The surface this nanobody covers is a patch of beta strands, with a loop at one edge, on a DUF2796 domain-containing protein from Paraferrimonas sedimenticola. Small and hydrophobic side chains lie there among acidic, basic and polar ones. Every structure and every verdict on binding here is a computed prediction, not a measurement.

Target sequence: MVKLGSLKSVDKSNSTMQLFKILAVLSAGLFTHSAIACGNHDLAHMDMALEGQRLDISLSVPADSLVHAGHQDSHAAIATAKSLLEDPSQTFAIPANAQCQPVRVQPDWNDIDHKHADGHMHVDVTVRYQFTCDNPEQLTDVSVRLFEHFDALSKVKVQIIDQDSQHQMELNSDSANVALQAE

Starting nanobody: QVQLQESGGGLVQAGGSLRLSCAASGHTFRVLAMGWFRQAPGKEREFVGAINVFFGDTSYADSVKDRFTISRDNAKNTVYLEMNNLKPEDTAVYYCAASRSLRQTMSPDDPRLYWGQGTQVTVSS

This is the structural model for those sequences.
Amino acid sequence: MVKLGSLKSVDKSNSTMQLFKILAVLSAGLFTHSAIACGNHDLAHMDMALEGQRLDISLSVPADSLVHAGHQDSHAAIATAKSLLEDPSQTFAIPANAQCQPVRVQPDWNDIDHKHADGHMHVDVTVRYQFTCDNPEQLTDVSVRLFEHFDALSKVKVQIIDQDSQHQMELNSDSANVALQAE
Amino acid sequence: QVQLQESGGGLVQAGGSLRLSCAASGHTFRVLAMGWFRQAPGKEREFVGAINVFFGDTSYADSVKDRFTISRDNAKNTVYLEMNNLKPEDTAVYYCAASRSLRQTMSPDDPRLYWGQGTQVTVSS
């Protein structure tokens, strides 16, 4: 049985593989769409922006990542997820000596409560957090606590942004700490 | 690299309305604020307004406050400038700008801004 994604159009190769590339190109128009849908329901995206005493975080999470597999009542699971995400202390662990205080939490639930005309949640939710930190020099890292709460969430791609630099990292349940000072 | 493409400029009569769009593309950098500047002939480029990408907070120059509205569509990486009650003094080339700063106030002299190519808006009397 062929893998759910694509079989191997991955290699550039010799002349016999040129024929395979031509066949892959003829079918690539058909299956370039097939790889898109399968991998996104367990991947969240996070932007962390640092400027002076300000730490802003934007979290975008697939709604399906918020519901336990086999959960009997997805409305109750969604209500619990909303409570957790609206509480910055349940979402992040920030070094206490940085003295960060949450000053704003702005969720966008994107109609998650009305998703079940046909039983699926095909939406991402976004929650935005703003912290003010009295000692930003001590803001060395942030631990993301999402994997403690949402076992359907596999990965978080994080972009860390300041005025001079941007870098990315990927988190999972075994590695959920975001370094904010590159050294 | 961030690429900014403006559209929607043109000729409009005084009192009229016009909507500018600025689409951001590029795979390398995340911008945190987007905004609009304008430059009339013989004048320096001046700030019109900007929007923070995360929270949607806006700031406007006093001369356009209450007549212009900035909005965003994060799914399309696009910001809009809705201009109402246009006056001949609004005639200018309008430039989209993008920043890695969370502040929605931008300086035209900031060397870290990314710029679009500009779109002409002409308001006839």
């Amino acid at each position: 049985m062929v893998k759910l994604g694509s079989l191997k159009s991955v290699d550039k190769s010799n002349s016999t593989m040129q024929l395979f590339k031509i066949l892959a190109v003829l079918s690539a128009g058909l299956f370039t769409h097939s790889a898109i849908a399968c991998g996104n329901h367990d991947l969240a995206h996070m932007d962390m922006a640092l400027e002076g005493q300000r730490l802003d975080i934007s979290l975008s999470v697939p709604a399906d990542s918020l519901v336990h597999a086999g959960h009997q009542d997805s409305h109750a699971a969604i209500a619990t997820a909303k409570s957790l995400l609206e509480d910055p202390s349940q979402t992040f662990a920030i070094p206490a000596n940085a003295q960060c205080q949450p000053v704003r939490v702005q969720p966008d639930w994107n109609d998650i409560d009305h998703k079940h005309a046909d039983g699926h949640m095909h939406v991402d939710v976004t929650v935005r957090y703003q912290f003010t930190c009295d000692n930003p020099e001590q803001l060395t890292d942030v631990s993301v606590r999402l994997f403690e709460h949402f076992d359907a969430l596999s990965k978080v791609k994080v972009q860390i942004i300041d005025q001079d630099s941007q870098h990315q990292m990927e988190l999972n349940s075994d590695s959920a700490n975001v370094a904010l000072q590159a050294e | 690299q961030v690429q900014l493409q403006e559209s929607g400029g043109g000729l409009v009569q005084a009192g009229g309305s016009l909507r500018l769009s600025c689409a951001a593309s590029g795979h390398t950098f995340r911008v945190l604020a987007m905004g609009w500047f304008r430059q009339a002939p013989g004048k320096e480029r001046e700030f019109v307004g900007a929007i923070n990408v995360f929270f949607g907070d806006t700031s406007y120059a006093d001369s356009v406050k209450d007549r212009f509205t900035i909005s965003r569509d994060n799914a399309k990486n696009t910001v809009y400038l809705e201009m109402n009650n246009l006056k001949p003094e609004d005639t200018a080339v309008y430039y989209c700008a993008a920043s890695r700063s969370l502040r929605q106030t931008m300086s035209p002299d900031d060397p870290r801004l990314y710029w679009g190519q500009g779109t002409q808006v002409t308001v006839s009397s």

Residues are numbered sequentially along each chain, without an antibody scheme. At the outset, the binder's CDR1 loop rests Arg30 and Leu32 against target Ile161. CDR2 lays Phe54 and Phe55 across the strands, and CDR3 reaches target Glu51 and the edge loop. Each candidate changes the binder and is compared with the parent sequence, the best design so far.

The first candidate, Asn52Gly with Arg100His, is predicted to make binding stronger. Asn52 in CDR2 only grazes target Arg54, while Arg100 in CDR3 hydrogen-bonds to the backbone of target Asp162 and Ser165. Neither replacement makes a steady contact, and the binder adopts a different pose, so local contacts do not explain the gain. This becomes the parent sequence.

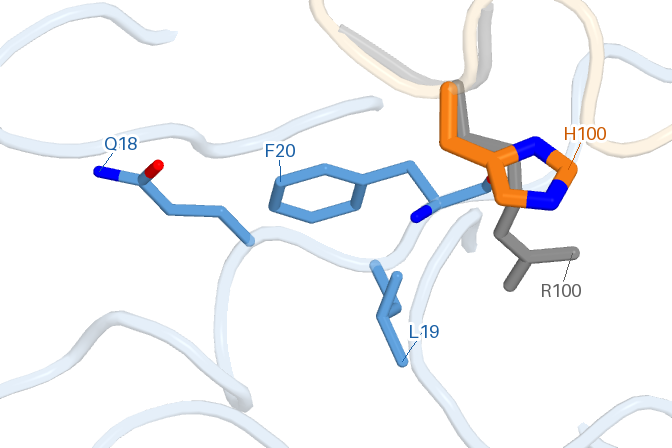
Arg100His near target Gln18, Leu19 and Phe20, with the old side chain gray, the new one orange and the target blue. Only one of the repeated predictions is pictured each time, with dashes for its possible hydrogen bonds; the text follows the consensus of the predictions, so the two can differ.

With Phe29Gly, Phe54Asn, His100Tyr and Ser101Gly, predicted binding is greatly impaired, and no reliable pose emerges. In the parent, Phe54 covers target Asp47, Ala49, Asp56, Ile57 and Ser58, and Ser101 hydrogen-bonds to target Glu51. Losing the ring and the hydroxyl probably matters more than the changes at 29 and 100, where contact is faint or absent.

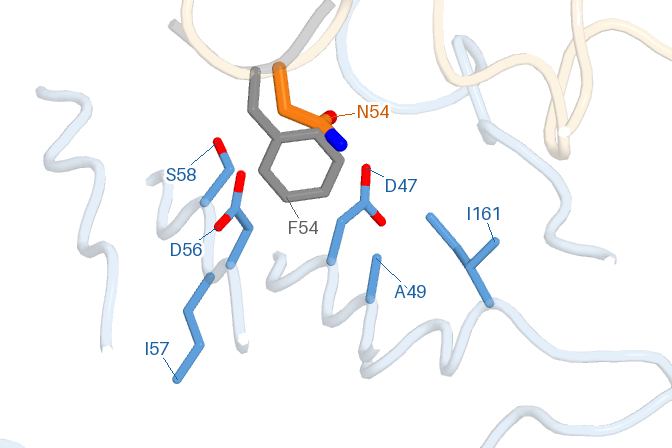
Phe54Asn overlaid on the parent pose, beside target Ala49, Asp56 and Ile57.

The expected effect of Phe55Gln with Arg103Ser on affinity is severely detrimental. Phe55 lies against target Asp56, Arg104, Gln106, Arg128, Tyr129 and Gln130, where a flat ring suits the long side chains. Arg103 in CDR3 forms a salt bridge with target Glu51. Either loss could explain why the model cannot place this candidate.

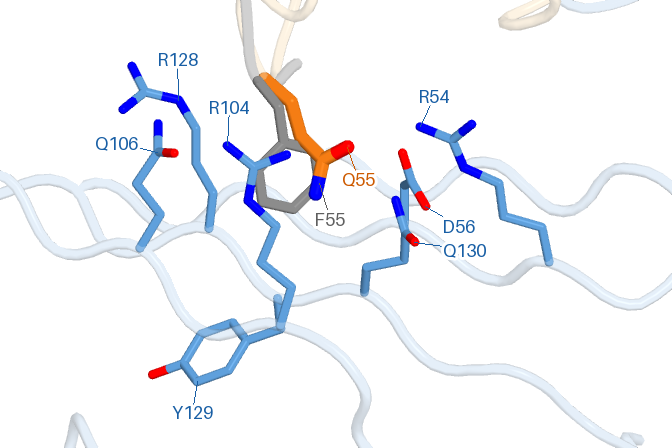
Phe55Gln overlaid on the parent pose, near target Arg104, Arg128 and Tyr129.

Thr28Pro, Arg30Lys, Phe54Leu and Leu102Tyr together are predicted to be highly unfavorable. Thr28 has no steady partner, but Arg30 bonds to the backbone of target Gln163, and Leu102 sits against target Ala49, Arg54 and Asp56. Leucine at 54 may cover less surface than the ring does, though with no dependable pose the cause stays open.

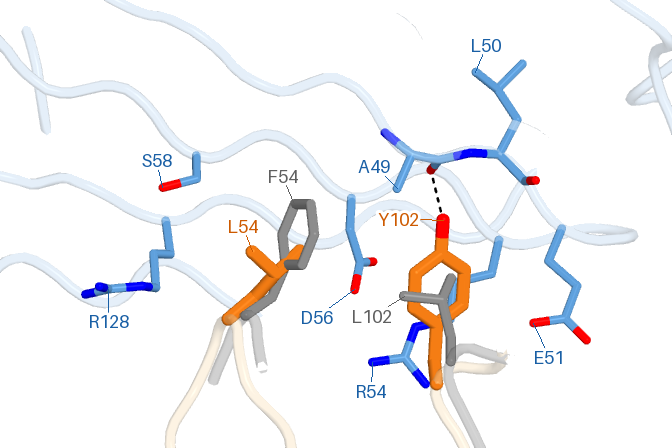
Leu102Tyr and Phe54Leu with target Ala49, Glu51, Arg54 and Asp56.

Leu32Ile with Arg103Lys makes modelled binding weaker. Ile32 keeps leucine's contacts with target Ala49 and Ile161, but Lys103 only brushes target Glu51. The missing salt bridge is a plausible cause, even though the shifted pose gives binder Arg30 a new one with target Asp47.

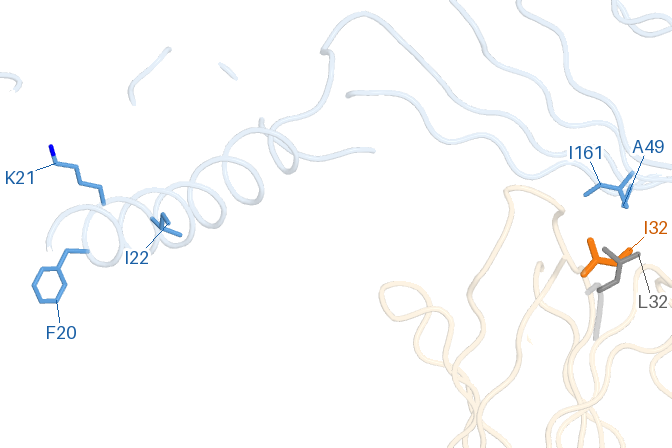
Leu32Ile beside target Ala49 and Ile161.

Under Phe54Trp and Phe55Tyr, predicted binding is sharply impaired. Both positions remain aromatic, yet no convincing complex forms. The larger indole or the added hydroxyl may fit poorly where the two phenyl rings lie close against the strands.

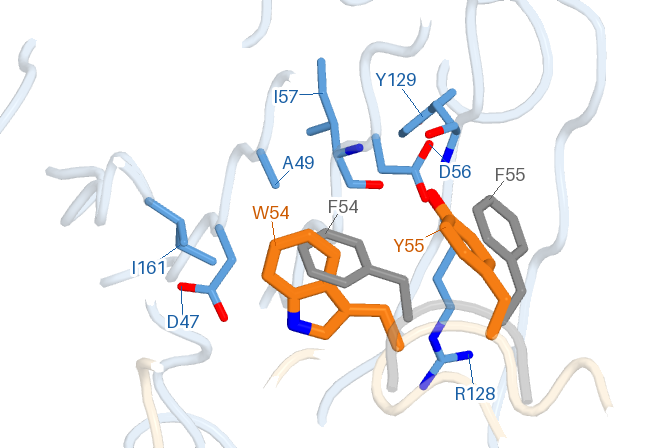
Phe54Trp and Phe55Tyr overlaid on the parent pose, near target Asp56, Arg128 and Tyr129.

For Arg30Leu, Val31Ile, Asp57Gly and Ser101Thr, the computed effect on affinity is strongly detrimental, and the pose is unresolved. Val31 has no steady contact to lose. However, glycine cannot keep the salt bridge from Asp57 in CDR2 to target Arg104, leucine cannot supply Arg30's side-chain hydrogen bond, and threonine may crowd Ser101's bond to target Glu51.

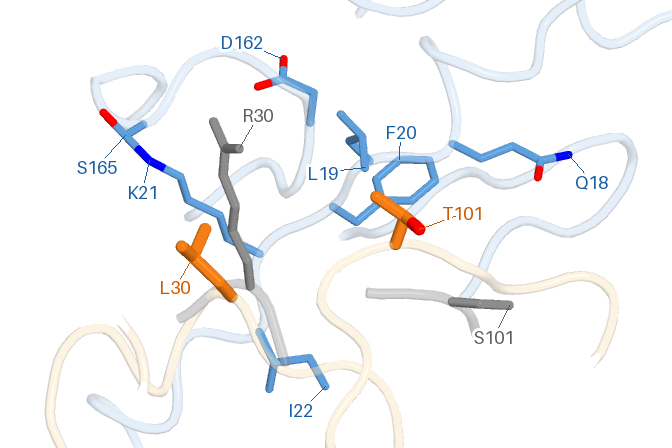
Arg30Leu and Ser101Thr overlaid on the parent pose, with target residues including Asp162 and Ser165.

Pairing Phe29Leu with Leu32Thr is very unfavorable in the prediction, leaving no trustworthy pose. Phe29 only skims target Ile161, whereas Leu32 rests on both that residue and Ala49. A shorter, polar threonine probably suits this hydrophobic spot poorly, although Phe29 might also support the shape of CDR1.

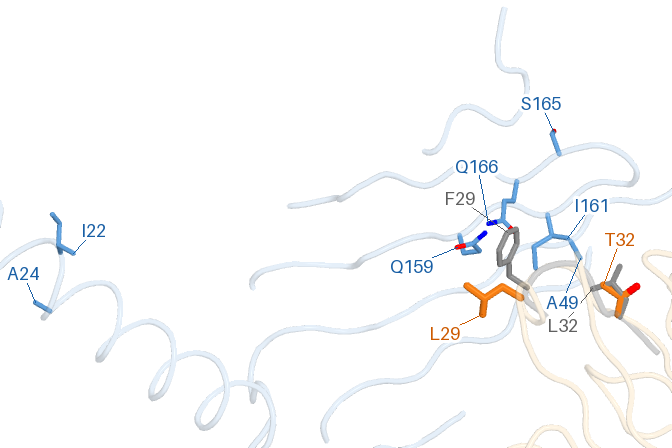
Phe29Leu and Leu32Thr near target Ala49, Gln159 and Ile161.

Phe29Lys with Arg30Tyr leaves predicted binding about the same. In a shifted pose, Lys29 lies against target Gln159, and Tyr30 trades arginine's hydrogen bond to target Gln163 for packing on Ile161. Neither original side chain seems indispensable, but the parent sequence stays.

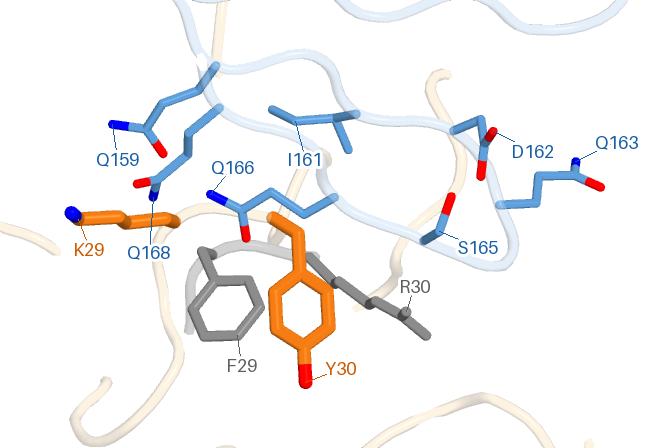
Phe29Lys and Arg30Tyr near target Gln159, Ile161 and Gln163.

Binding under Arg30Tyr, Phe54Leu, Asp57Asn and Ser101Gly is predicted to be badly impaired, with no settled pose. Since Tyr30 is tolerated in the previous candidate, suspicion falls on the others, which remove the ring at 54, the charge facing target Arg104 and the hydroxyl facing target Glu51.

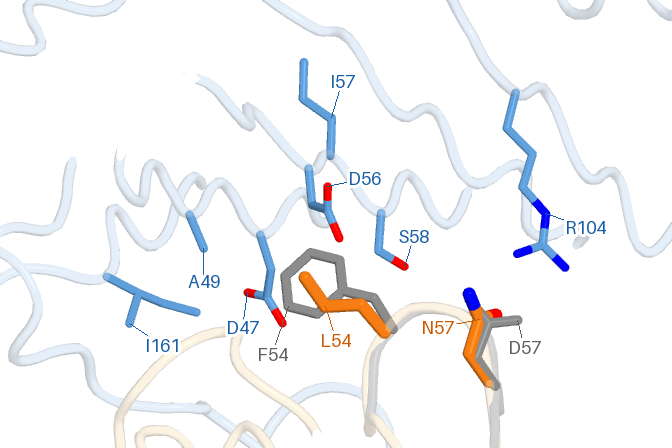
Phe54Leu and Asp57Asn overlaid on the parent pose, near target Ala49, Asp56 and Arg104.

Phe29Leu, Leu32Phe, Phe55Met and Arg112Phe have a heavily detrimental effect on computed affinity. Arg112 in CDR3 has no steady contact in the parent. Flexible methionine may replace Phe55's flat face poorly, and a ring at 32 may crowd target Ala49, but no credible pose is available to check either idea.

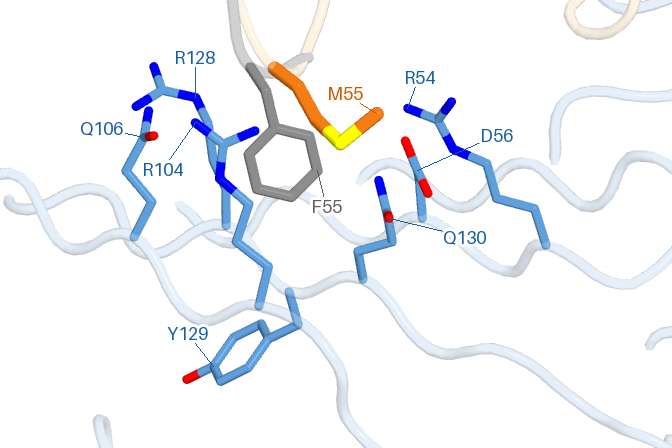
Phe55Met overlaid on the parent pose, near target Arg104, Gln106 and Arg128.

Phe29Leu combined with Asp57Pro is predicted to be deeply unfavorable, and the binder finds no clear placement. Proline removes the salt bridge to target Arg104 and constrains the CDR2 backbone. Leu29 also appears in two earlier candidates that lose their pose, so it cannot be cleared.

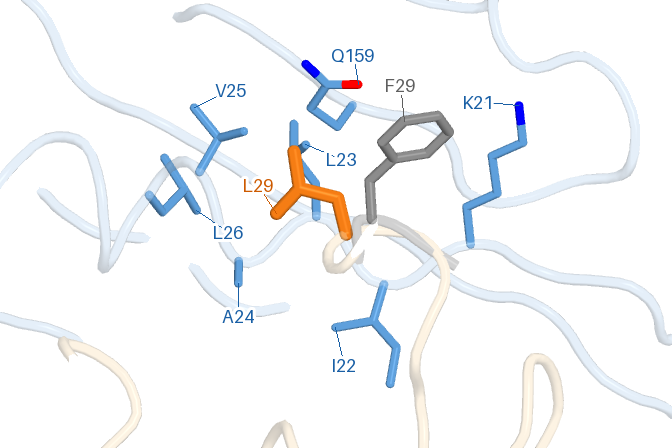
Phe29Leu overlaid on the parent pose, with target Ile22, Ala24 and Gln159.

Val31Leu with Leu102Tyr is expected to make binding weaker. Leu31 gains contact with target Asp47 and Ile161. Tyr102 adds packing on target Glu51 and bonds to the backbone of target Arg54, but leucine's backbone hydrogen bond to Glu51 disappears. As the pose shifts, binder Phe54 also leaves target Ile57, so the new contacts may come at the expense of better ones.

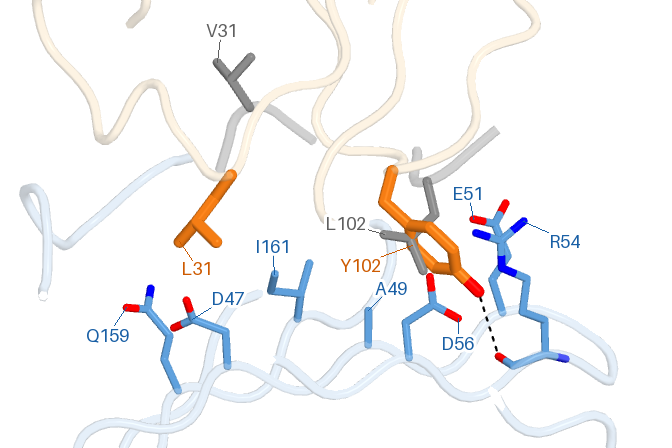
Val31Leu and Leu102Tyr with target Asp47, Glu51, Arg54 and Ile161.

With Arg30Met and His100Arg, modelled binding is improved. Met30 gives up the bond to target Gln163 and only grazes Gln166, while the restored Arg100 hydrogen-bonds to the backbone of target Asp162 and Gln163 in a shifted pose. Arginine's reach plausibly suits those backbone carbonyls, though neither change is tested alone. Both pass into the parent sequence, which keeps Gly52.

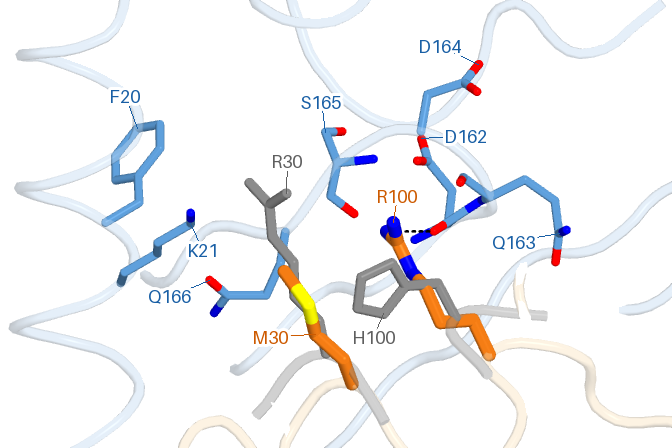
Arg30Met and His100Arg near target Asp162, Gln163 and Gln166.

The predicted effect of Thr28Asp with Phe55Trp on affinity is detrimental. Asp28 gains a backbone hydrogen bond to target Gln166. Trp55 bonds to target Asp56 and keeps most of phenylalanine's packing, but loses target Gln106 as the pose moves. The new bonds may not repay a poorer fit of the larger ring.

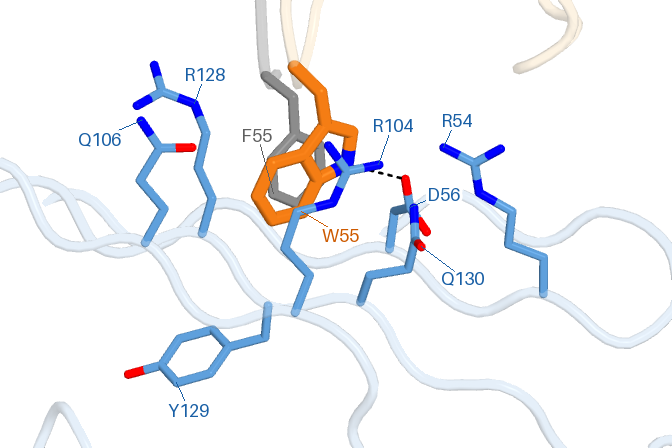
Phe55Trp among target Asp56, Arg104, Gln106 and Arg128.

Phe55Asn with Asp57Leu is computed to be extremely unfavorable. Both original residues engage target Arg104, one by packing and one by charge. A small amide and a neutral leucine reproduce neither interaction, which probably explains the lack of a reliable pose.

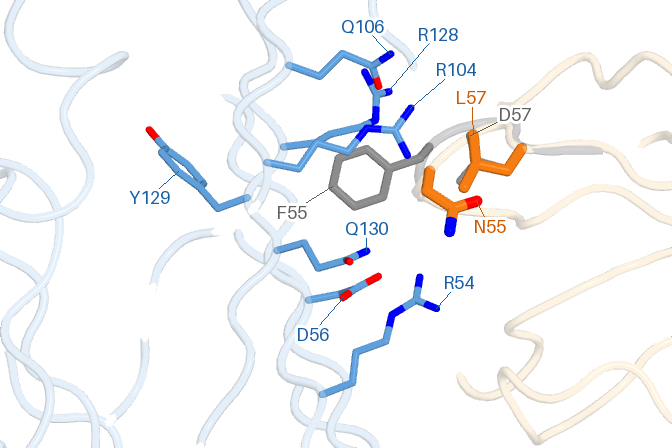
Phe55Asn and Asp57Leu overlaid on the parent pose, near target Arg104 and Arg128.

Phe29Arg, Val31Pro, Leu102Phe and Gln104Leu make predicted binding stronger. Arg29 leaves phenylalanine's place against target Gln159 and Gln166 to bond with the backbone of Gln163 and Asp164. Phe102 extends leucine's packing to target Glu51 and, unlike the earlier tyrosine, keeps the backbone hydrogen bond to it. The binder's Pro31 and Leu104 make no steady contact. In the shifted pose, Arg112 replaces Arg103 in the salt bridge to target Glu51, and Leu32 leaves target Ile161. The gain cannot be assigned to one change, and all four are kept.

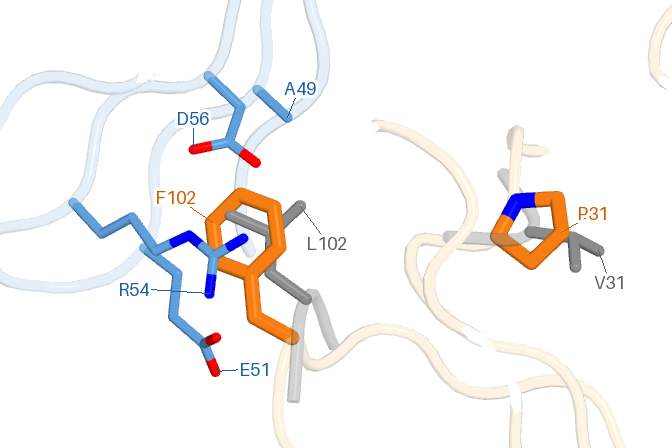
Leu102Phe and Val31Pro, with target Ala49, Glu51, Arg54 and Asp56.

This candidate is the best overall, with a confidently modelled interface and far better predicted binding than the start. It carries Phe29Arg, Arg30Met, Val31Pro, Asn52Gly, Leu102Phe and Gln104Leu.

Final nanobody: QVQLQESGGGLVQAGGSLRLSCAASGHTRMPLAMGWFRQAPGKEREFVGAIGVFFGDTSYADSVKDRFTISRDNAKNTVYLEMNNLKPEDTAVYYCAASRSFRLTMSPDDPRLYWGQGTQVTVSS

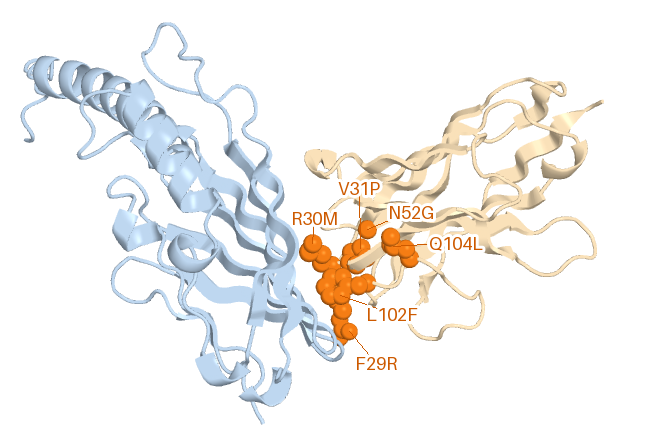
The final complex, with the target pale blue, the binder pale orange and side chains that differ from the start as orange spheres.

Against this target, the predictions favor phenyl rings spread over the strands: Phe54 on target Ala49 and Asp56 to Ser58, Phe55 against target Arg104 and Arg128 to Gln130, and Phe102 beside target Glu51 and Arg54. Leu32 adds a hydrophobic contact with target Ala49. Around these, they favor an acid at binder position 57 for target Arg104, and Ser101 plus a CDR3 arginine for target Glu51. CDR1 allows more variety, with Arg29 bonding to the target's edge loop and Met30 resting on target Asp47 and Ile161.

The predictions disfavor replacing Phe54 or Phe55, even with other aromatics, removing the charge at 57, or altering Leu32 or Ser101. Candidates with Leu29 or Tyr102 also fare poorly. Because changes always come in groups, each of these preferences is an inference.